Client: The target is a DUF4136 domain-containing protein from Flavobacterium sp.

Target sequence: MKIVFFLLCVSSVWAQRFDLLSGNFESIKDIPEFNIVFDYDGMQVHDYESEEAYLKIKFEQQKEKPEKAKAFVDNWYADRTNKYEPRFIDYFNERFEKGEVKIVRNGAAKYTIKVKTVWLYPGYGMGPSGQPSKITAIISVFETENPTNVLVSVKFDKTIGMENRDPNKFGERISGAYEKLAKNFVMQLKRVR

Starting minibinder: QVTAEDLARELLRLGDENVARIVREGAEGPYGVYDLYEYHDALRHRSPRAAEVFARFLEILRR

Predicted complex (target, then binder):
């Protein structure tokens, strides 16, 4: 076995494991810019029956203070665009400081990254007793004008966000999982560039 | 009306100063109380006795 193979084995021990569902990363190595879409449809939350069931339980836990119950549900959705998505995009773009690869906001790119969250664990902030957020996501890259042309599809299972031990940092905790997801995707893209 | 300090005092009997601090800080914010519910659920598998005591604190917070 050659030195190159040994180095790759060491890298795989330290890297987030992933499941290649279709295609390969080499197929996107020369693409200079991407649109992005985030898909939360059908997402499961922890061990709850559904996202709807989770939110219903969370609303009921504070039904005696309906303004706080409503705020939780409102922030659950608002945090997607205000926290999770920017954390992914900003991390990605910052890793390519010469602008050699970037996610663009104008929707004009020929290829699109889709980040589909299929499972989410919010964690909780309890100092040393706290638990980090985790997400399972399928990231795919497809031709924007021909979405059936999928160049790569990859699953990152239970990506662990940076632990946020402070209270009232629910959205920030989850956004850390999206940053970590971006890191895992960037690592694979950099390996083929 | 139960204050953040009343909750902190009760949780110090559980021997976890970080829990007491988080309860105090969480009582003032929109998300902190939900961390307590998730913690309670985790406790039920580790120590049913501690979970029962913690449930009393959760009832105080709901008022």
């Amino acid at each position: 076995m050659k030195i190159v193979f040994f180095l790759l084995c060491v890298s795989s021990v330290w890297a987030q494991r992933f499941d290649l569902l279709s295609g390969n990363f080499e197929s996107i190595k020369d693409i200079p810019e991407f649109n992005i879409v985030f898909d939360y449809d059908g997402m499961q939350v922890h061990d709850y029956e559904s996202e709807e069931a989770y939110l219903k339980i969370k609303f009921e836990q504070q039904k005696e203070k309906p303004e706080k119950a409503k705020a939780f549900v409102d922030n659950w959705y608002a945090d997607r665009t205000n926290k999770y998505e920017p954390r992914f995009i900003d991390y990605f773009n910052e890793r390519f400081e010469k602008g050699e690869v970037k996610i663009v906001r104008n929707g004009a790119a020929k290829y699109t990254i889709k980040v589909k969250t299929v499972w989410l664990y919010p964690g909780y902030g309890m100092g040393p007793s706290g638990q980090p957020s985790k997400i399972t996501a399928i990231i795919s890259v497809f031709e924007t004008e021909n979405p059936t042309n999928v160049l790569v599809s990859v699953k990152f299972d239970k990506t662990i966000g940076m632990e946020n031990r402070d209270p009232n940092k629910f959205g920030e905790r989850i956004s850390g999982a999206y940053e970590k997801l971006a890191k895992n995707f960037v690592m694979q893209l950099k390996r083929v560039r | 009306q139960v204050t953040a300090e009343d909750l902190a005092r009760e949780l110090l009997r559980l021997g976890d100063e970080n829990v007491a601090r988080i309860v105090r800080e969480g009582a003032e914010g929109p998300y902190g109380v939900y961390d307590l519910y998730e913690y309670h659920d985790a406790l039920r598998h580790r120590s049913p006795r501690a979970a029962e005591v913690f449930a009393r604190f959760l009832e105080i917070l709901r008022r």

Consultant: Everything said here about structures and binding comes from computed predictions, not measurements.

Client: What does I22L do to the binder?

Consultant: It scores about the same as the starting design, which remains the parent. In this helix 2 position, leucine lies against the target's M126 and P167 just as isoleucine does, so the two hydrophobic isomers seem interchangeable here.

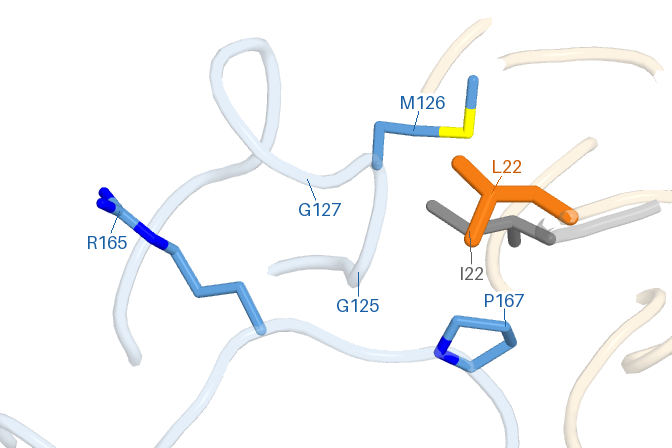
I22L, with the old side chain in gray, the new one in orange, and target residues including M126 and P167 in blue. These views use one predicted model apiece and draw its polar contacts as dashes; the text follows the consensus of the predictions, so the two can differ.

Client: What about A42H, in helix 3?

Consultant: Predicted affinity increases greatly, and this variant becomes the parent. Both residues touch the target's Y124, but histidine's ring may cover more of the tyrosine than a methyl group can. The binder also repositions: its Y31 trades target F72 for M126, and its Y34 and D35 reach F170, while its V19 leaves M126 and A27 loses a backbone hydrogen bond to K68. The gain may therefore extend beyond the histidine itself.

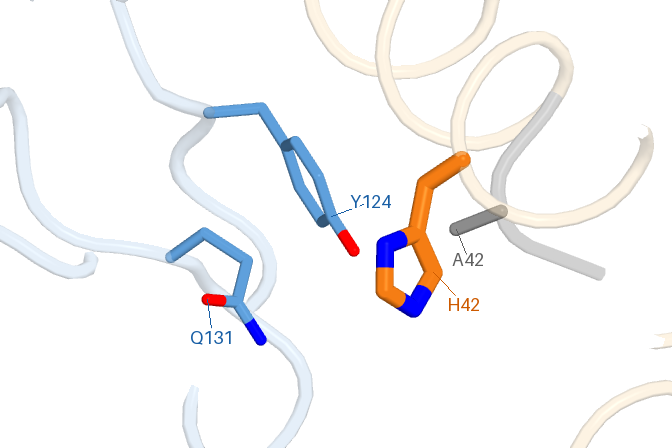
A42H beside target Y124 and Q131.

Client: How does E28Q fare?

Consultant: It scores below the parent. Neither residue at this helix 2 position keeps a steady contact with the target, so local contacts don't explain the drop. With the charge removed, the binder sits differently: its N18 and R21 reach target M126 and P167, but its Y31 leaves M126, and its Y34 and D35 leave F170.

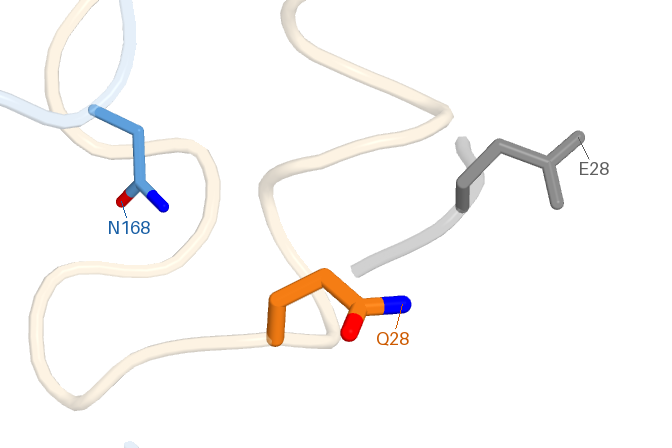
E28Q near target N168, with the old binder laid onto the new pose.

Client: And P30E with G32Y, in the loop before helix 3?

Consultant: Predicted binding is stronger, so both substitutions join A42H in the parent. G32 only grazes the target's P167 and N168, whereas Y32 sets an aromatic ring against F170. P30 brushes P167, and E30 has no lasting contact. The tyrosine is the likelier contributor, though neither substitution is tested alone. In helix 4, binder L61 gains a backbone hydrogen bond to target K65, and R62 a salt bridge to E64, while binder Y34 and D35 give up some contacts.

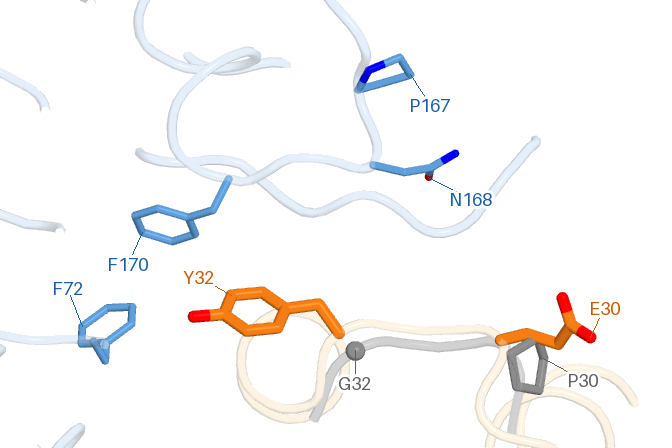
P30E and G32Y with target F72, P167, N168 and F170.

Client: What happens with E38I, in helix 3?

Consultant: Predicted affinity decreases. E38 hydrogen-bonds to the target's Y48, forms a salt bridge with K58 and rests against Y124. Isoleucine touches P122, Y124 and F170 but cannot make the polar interactions. Binder D41 takes over Y48 and K58, apparently without making up the loss, and the binder's R62 loses its salt bridge.

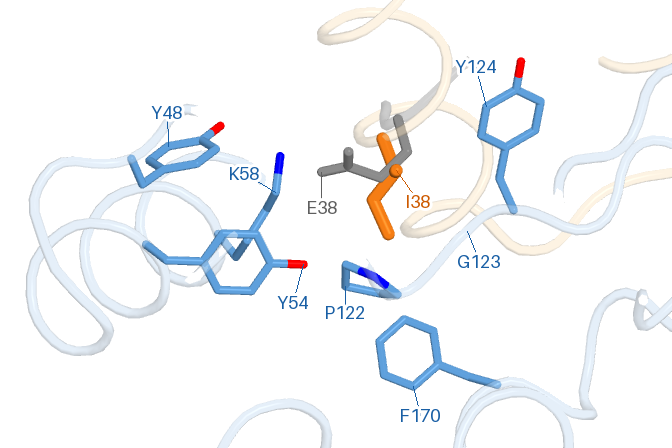
E38I among target residues including Y48, K58, Y124 and F170.

Client: Back at position 22, what does I22V give?

Consultant: This variant scores below the parent. Valine still meets the target's M126, but it is one carbon smaller and probably fills the space less well. That would fit with leucine, which matches isoleucine in size, being tolerated.

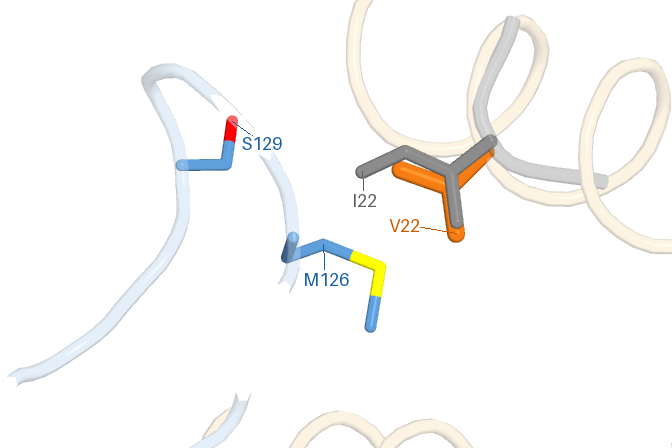
I22V beside target M126 and S129.

Client: What about its neighbor, with R21Y?

Consultant: Predicted binding is much weaker, and the variant cannot be placed reliably on the target. R21 has only a glancing contact with the target's S129, too little to explain such a loss.

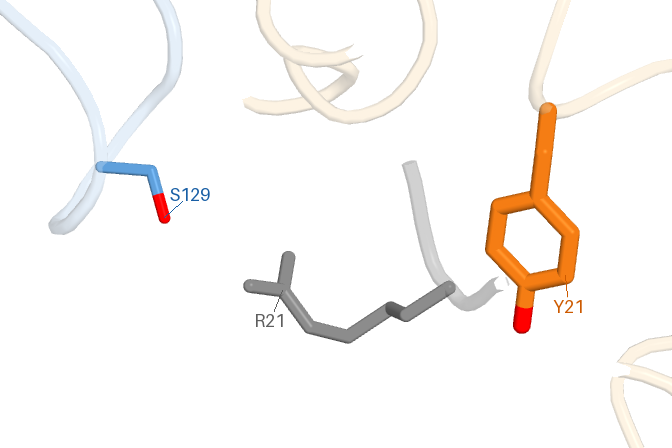
R21Y near target S129, with the variant laid onto the earlier design's pose.

Client: How does Y34I compare?

Consultant: It scores below the parent. In helix 3, Y34 nestles against the target's K58, Q62 and F72 and hydrogen-bonds to the K58 backbone. Isoleucine keeps those neighbors but has no hydroxyl for the bond, a plausible cause of the decline. Binder Y37 and L61 also lose their hydrogen bonds to target Q61 and K65.

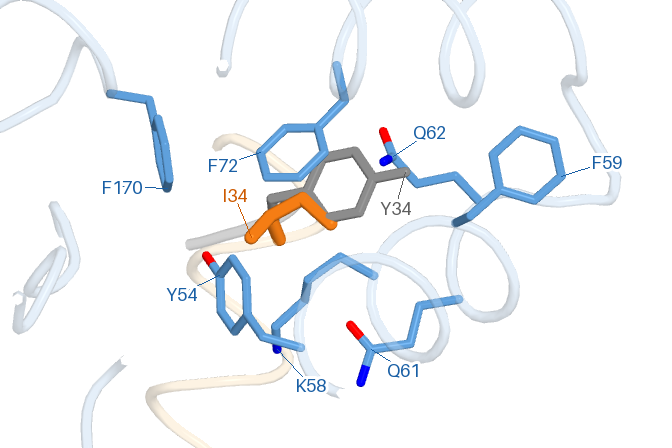
Y34I among target residues including K58, Q62 and F72.

Client: And Y39M, further along that helix?

Consultant: Predicted affinity decreases sharply. Methionine touches the target's Y124 and M126, as tyrosine does, but a flexible chain may support this loop less well than a broad, rigid ring. Binder I22 also loses touch with M126, while H42 picks up target Q131.

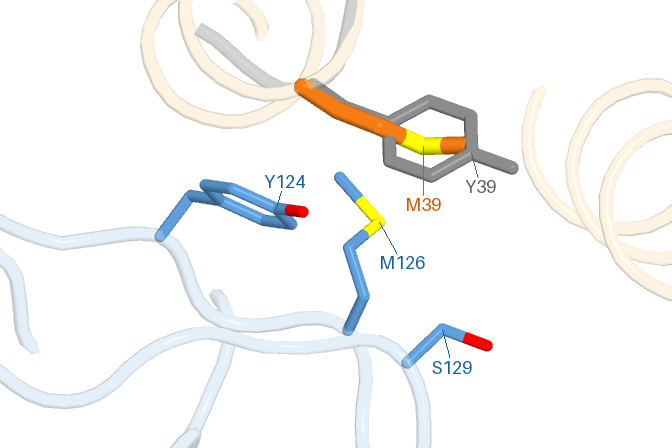
Y39M with target Y124, M126 and S129.

Client: What if L36D is combined with Y39L?

Consultant: The pair scores far below the parent, and no dependable binding arrangement emerges. In the parent, L36 and Y39 both contact the target's M126, and Y39 also meets Y124. Aspartate would put a charge beside a hydrophobic side chain, and leucine removes the ring. Either could hurt, and their effects can't be separated.

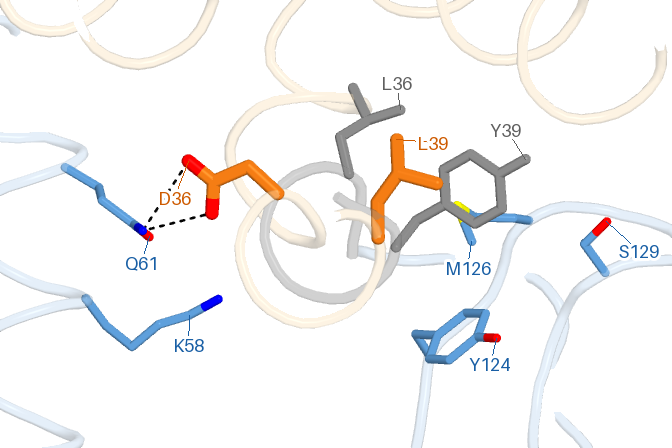
L36D and Y39L with target residues including Y124 and M126.

Client: What comes of D35S with D41W, both in helix 3?

Consultant: Predicted binding is far weaker. D35 forms a salt bridge with the target's R173, hydrogen-bonds to the G125 backbone and lies against Y124. Serine bonds to the G125 and P167 backbones but loses R173 and Y124. W41 replaces a like-charge approach to target D47 with a hydrogen bond, which looks helpful. However, the binder moves, and its Y31, Y32 and Y37 lose interactions. The missing salt bridge is a reasonable suspect, but it is not isolated.

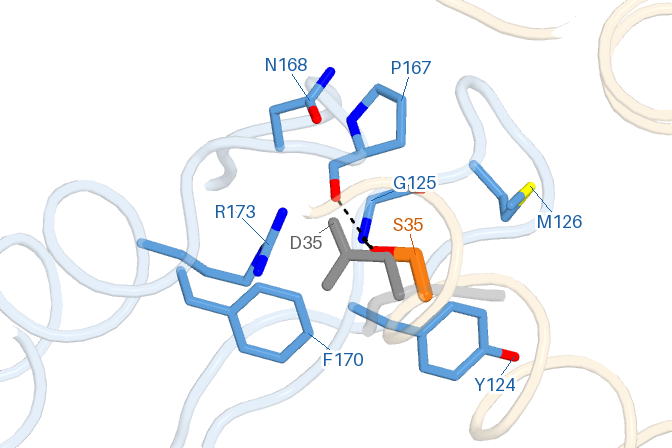
D35S among target residues including Y124, G125, P167 and R173.

Client: What does R21L do?

Consultant: Predicted affinity falls steeply, and the binder's placement becomes uncertain, as with R21Y. The faint contact between arginine and target S129 again offers no explanation. Its charge or its role within the binder may matter, but that is conjecture.

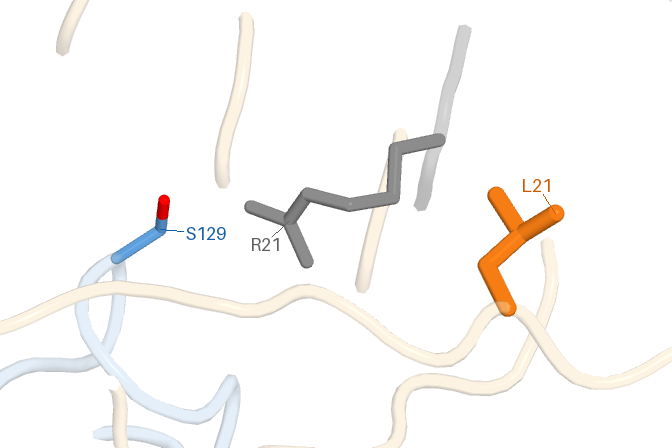
R21L near target S129, with the variant laid onto the earlier design's pose.

Client: And R21Y together with Y34Q?

Consultant: This variant scores far below the parent. Y21 now rests on the target's P128. Q34 touches F72 and F170 but loses tyrosine's contacts with K58 and Q62, including the hydrogen bond. Since R21Y alone already brings a large predicted loss, the glutamine's share is unclear.

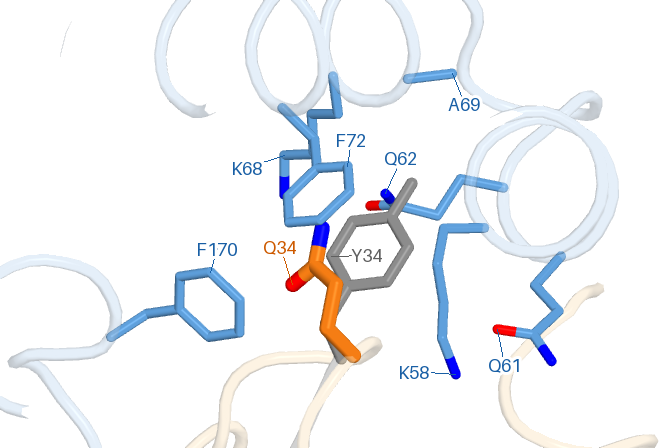
Y34Q among target residues including K58, Q62, F72 and F170.

Client: How about L36I with D41Y?

Consultant: Predicted binding is much weaker. I36 stays against the target's M126, although its branching near the backbone may suit the helix less well. Y41 removes the negative charge near target D47 but finds no steady partner, and binder R62 loses its salt bridge to target E64. The contacts don't show which substitution costs more.

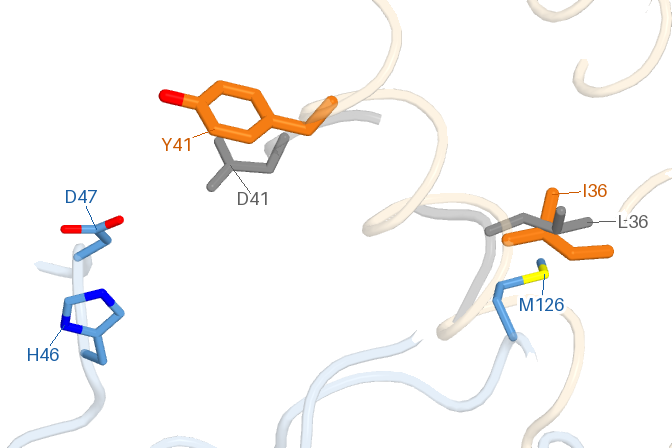
L36I and D41Y with target H46, D47 and M126.

Client: What follows from V33L with Y37W, in helix 3?

Consultant: There is a large decrease in predicted affinity. V33 sits against the target's Q62, whereas L33 only skims Q61. W37 keeps tyrosine's contact with Q61 but not the hydrogen bond to its backbone. Binder Y34 also loses Q62 and its bond to K58, and Y32 leaves F170. The added bulk may disturb the fit along this target helix, though neither substitution can be singled out.

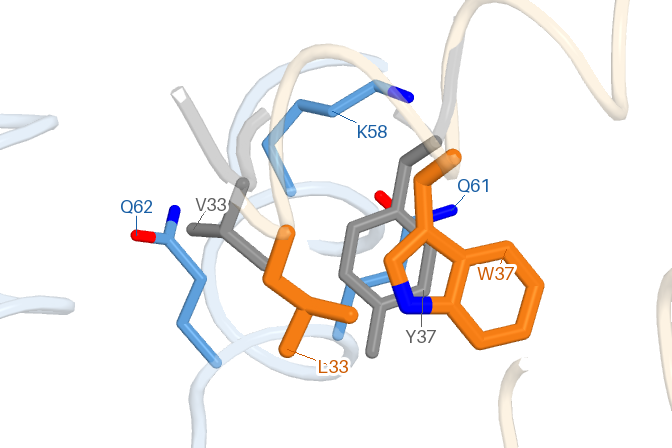
V33L and Y37W beside target K58, Q61 and Q62.

Client: And L36F?

Consultant: It scores far below the parent. Phenylalanine still contacts the target's M126, but binder Y31 loses M126 and moves to F72, while Y32 loses F170. The larger ring may crowd this spot and displace the neighboring binder loop.

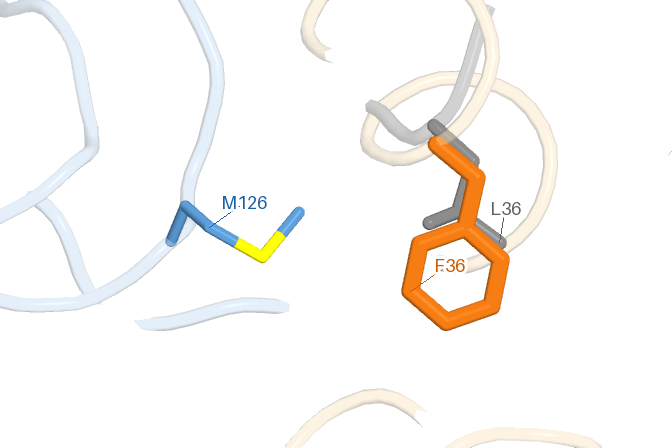
L36F beside target M126.

Client: Which design comes out best overall?

Consultant: The one carrying P30E, G32Y and A42H. It scores far above the starting design, and its interface is predicted with confidence.

Final sequence: QVTAEDLARELLRLGDENVARIVREGAEGEYYVYDLYEYHDHLRHRSPRAAEVFARFLEILRR

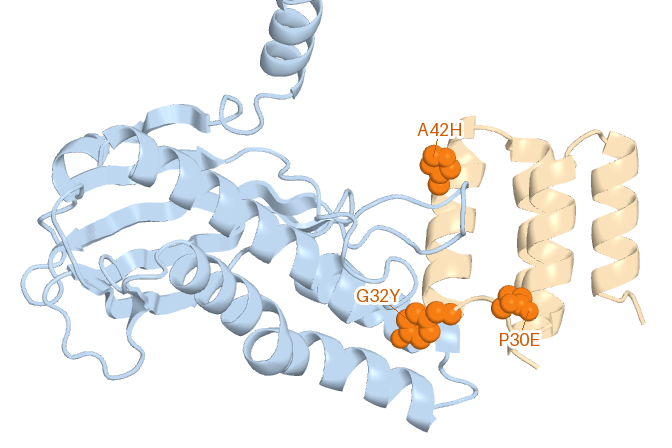
The final complex, with the target in pale blue, the binder in pale orange, and side chains that differ from the start as orange spheres.

Client: So what does this target want from a binder?

Consultant: The predictions favor an interface carried by helix 3, with closely fitting hydrophobic and ring-bearing side chains around the target's Y124 and M126. On the binder, that means isoleucine or leucine at 22, leucine at 36, tyrosine at 39 and histidine at 42. In the loop, Y31 covers target M126, and Y32, introduced alongside E30, covers F170.

They also favor specific polar partners: binder E38 for target Y48 and K58, and Y34 for the K58 backbone. Binder D35 against target R173, Y37 against Q61 and V33 against Q62 look worth keeping, although each is changed only in combination. Helix 4 adds links to target E64 and K65.

The predictions argue against shrinking binder position 22, enlarging 36, or replacing the tyrosines at 34 and 39 or the glutamate at 38 with nonpolar chains. They also favor retaining R21 and E28, despite their scant contact with the target. Binder D41 lies close to the negative charge of target D47, but neither variant with an aromatic residue there improves predicted binding, and both carry a second substitution, so that position remains unresolved.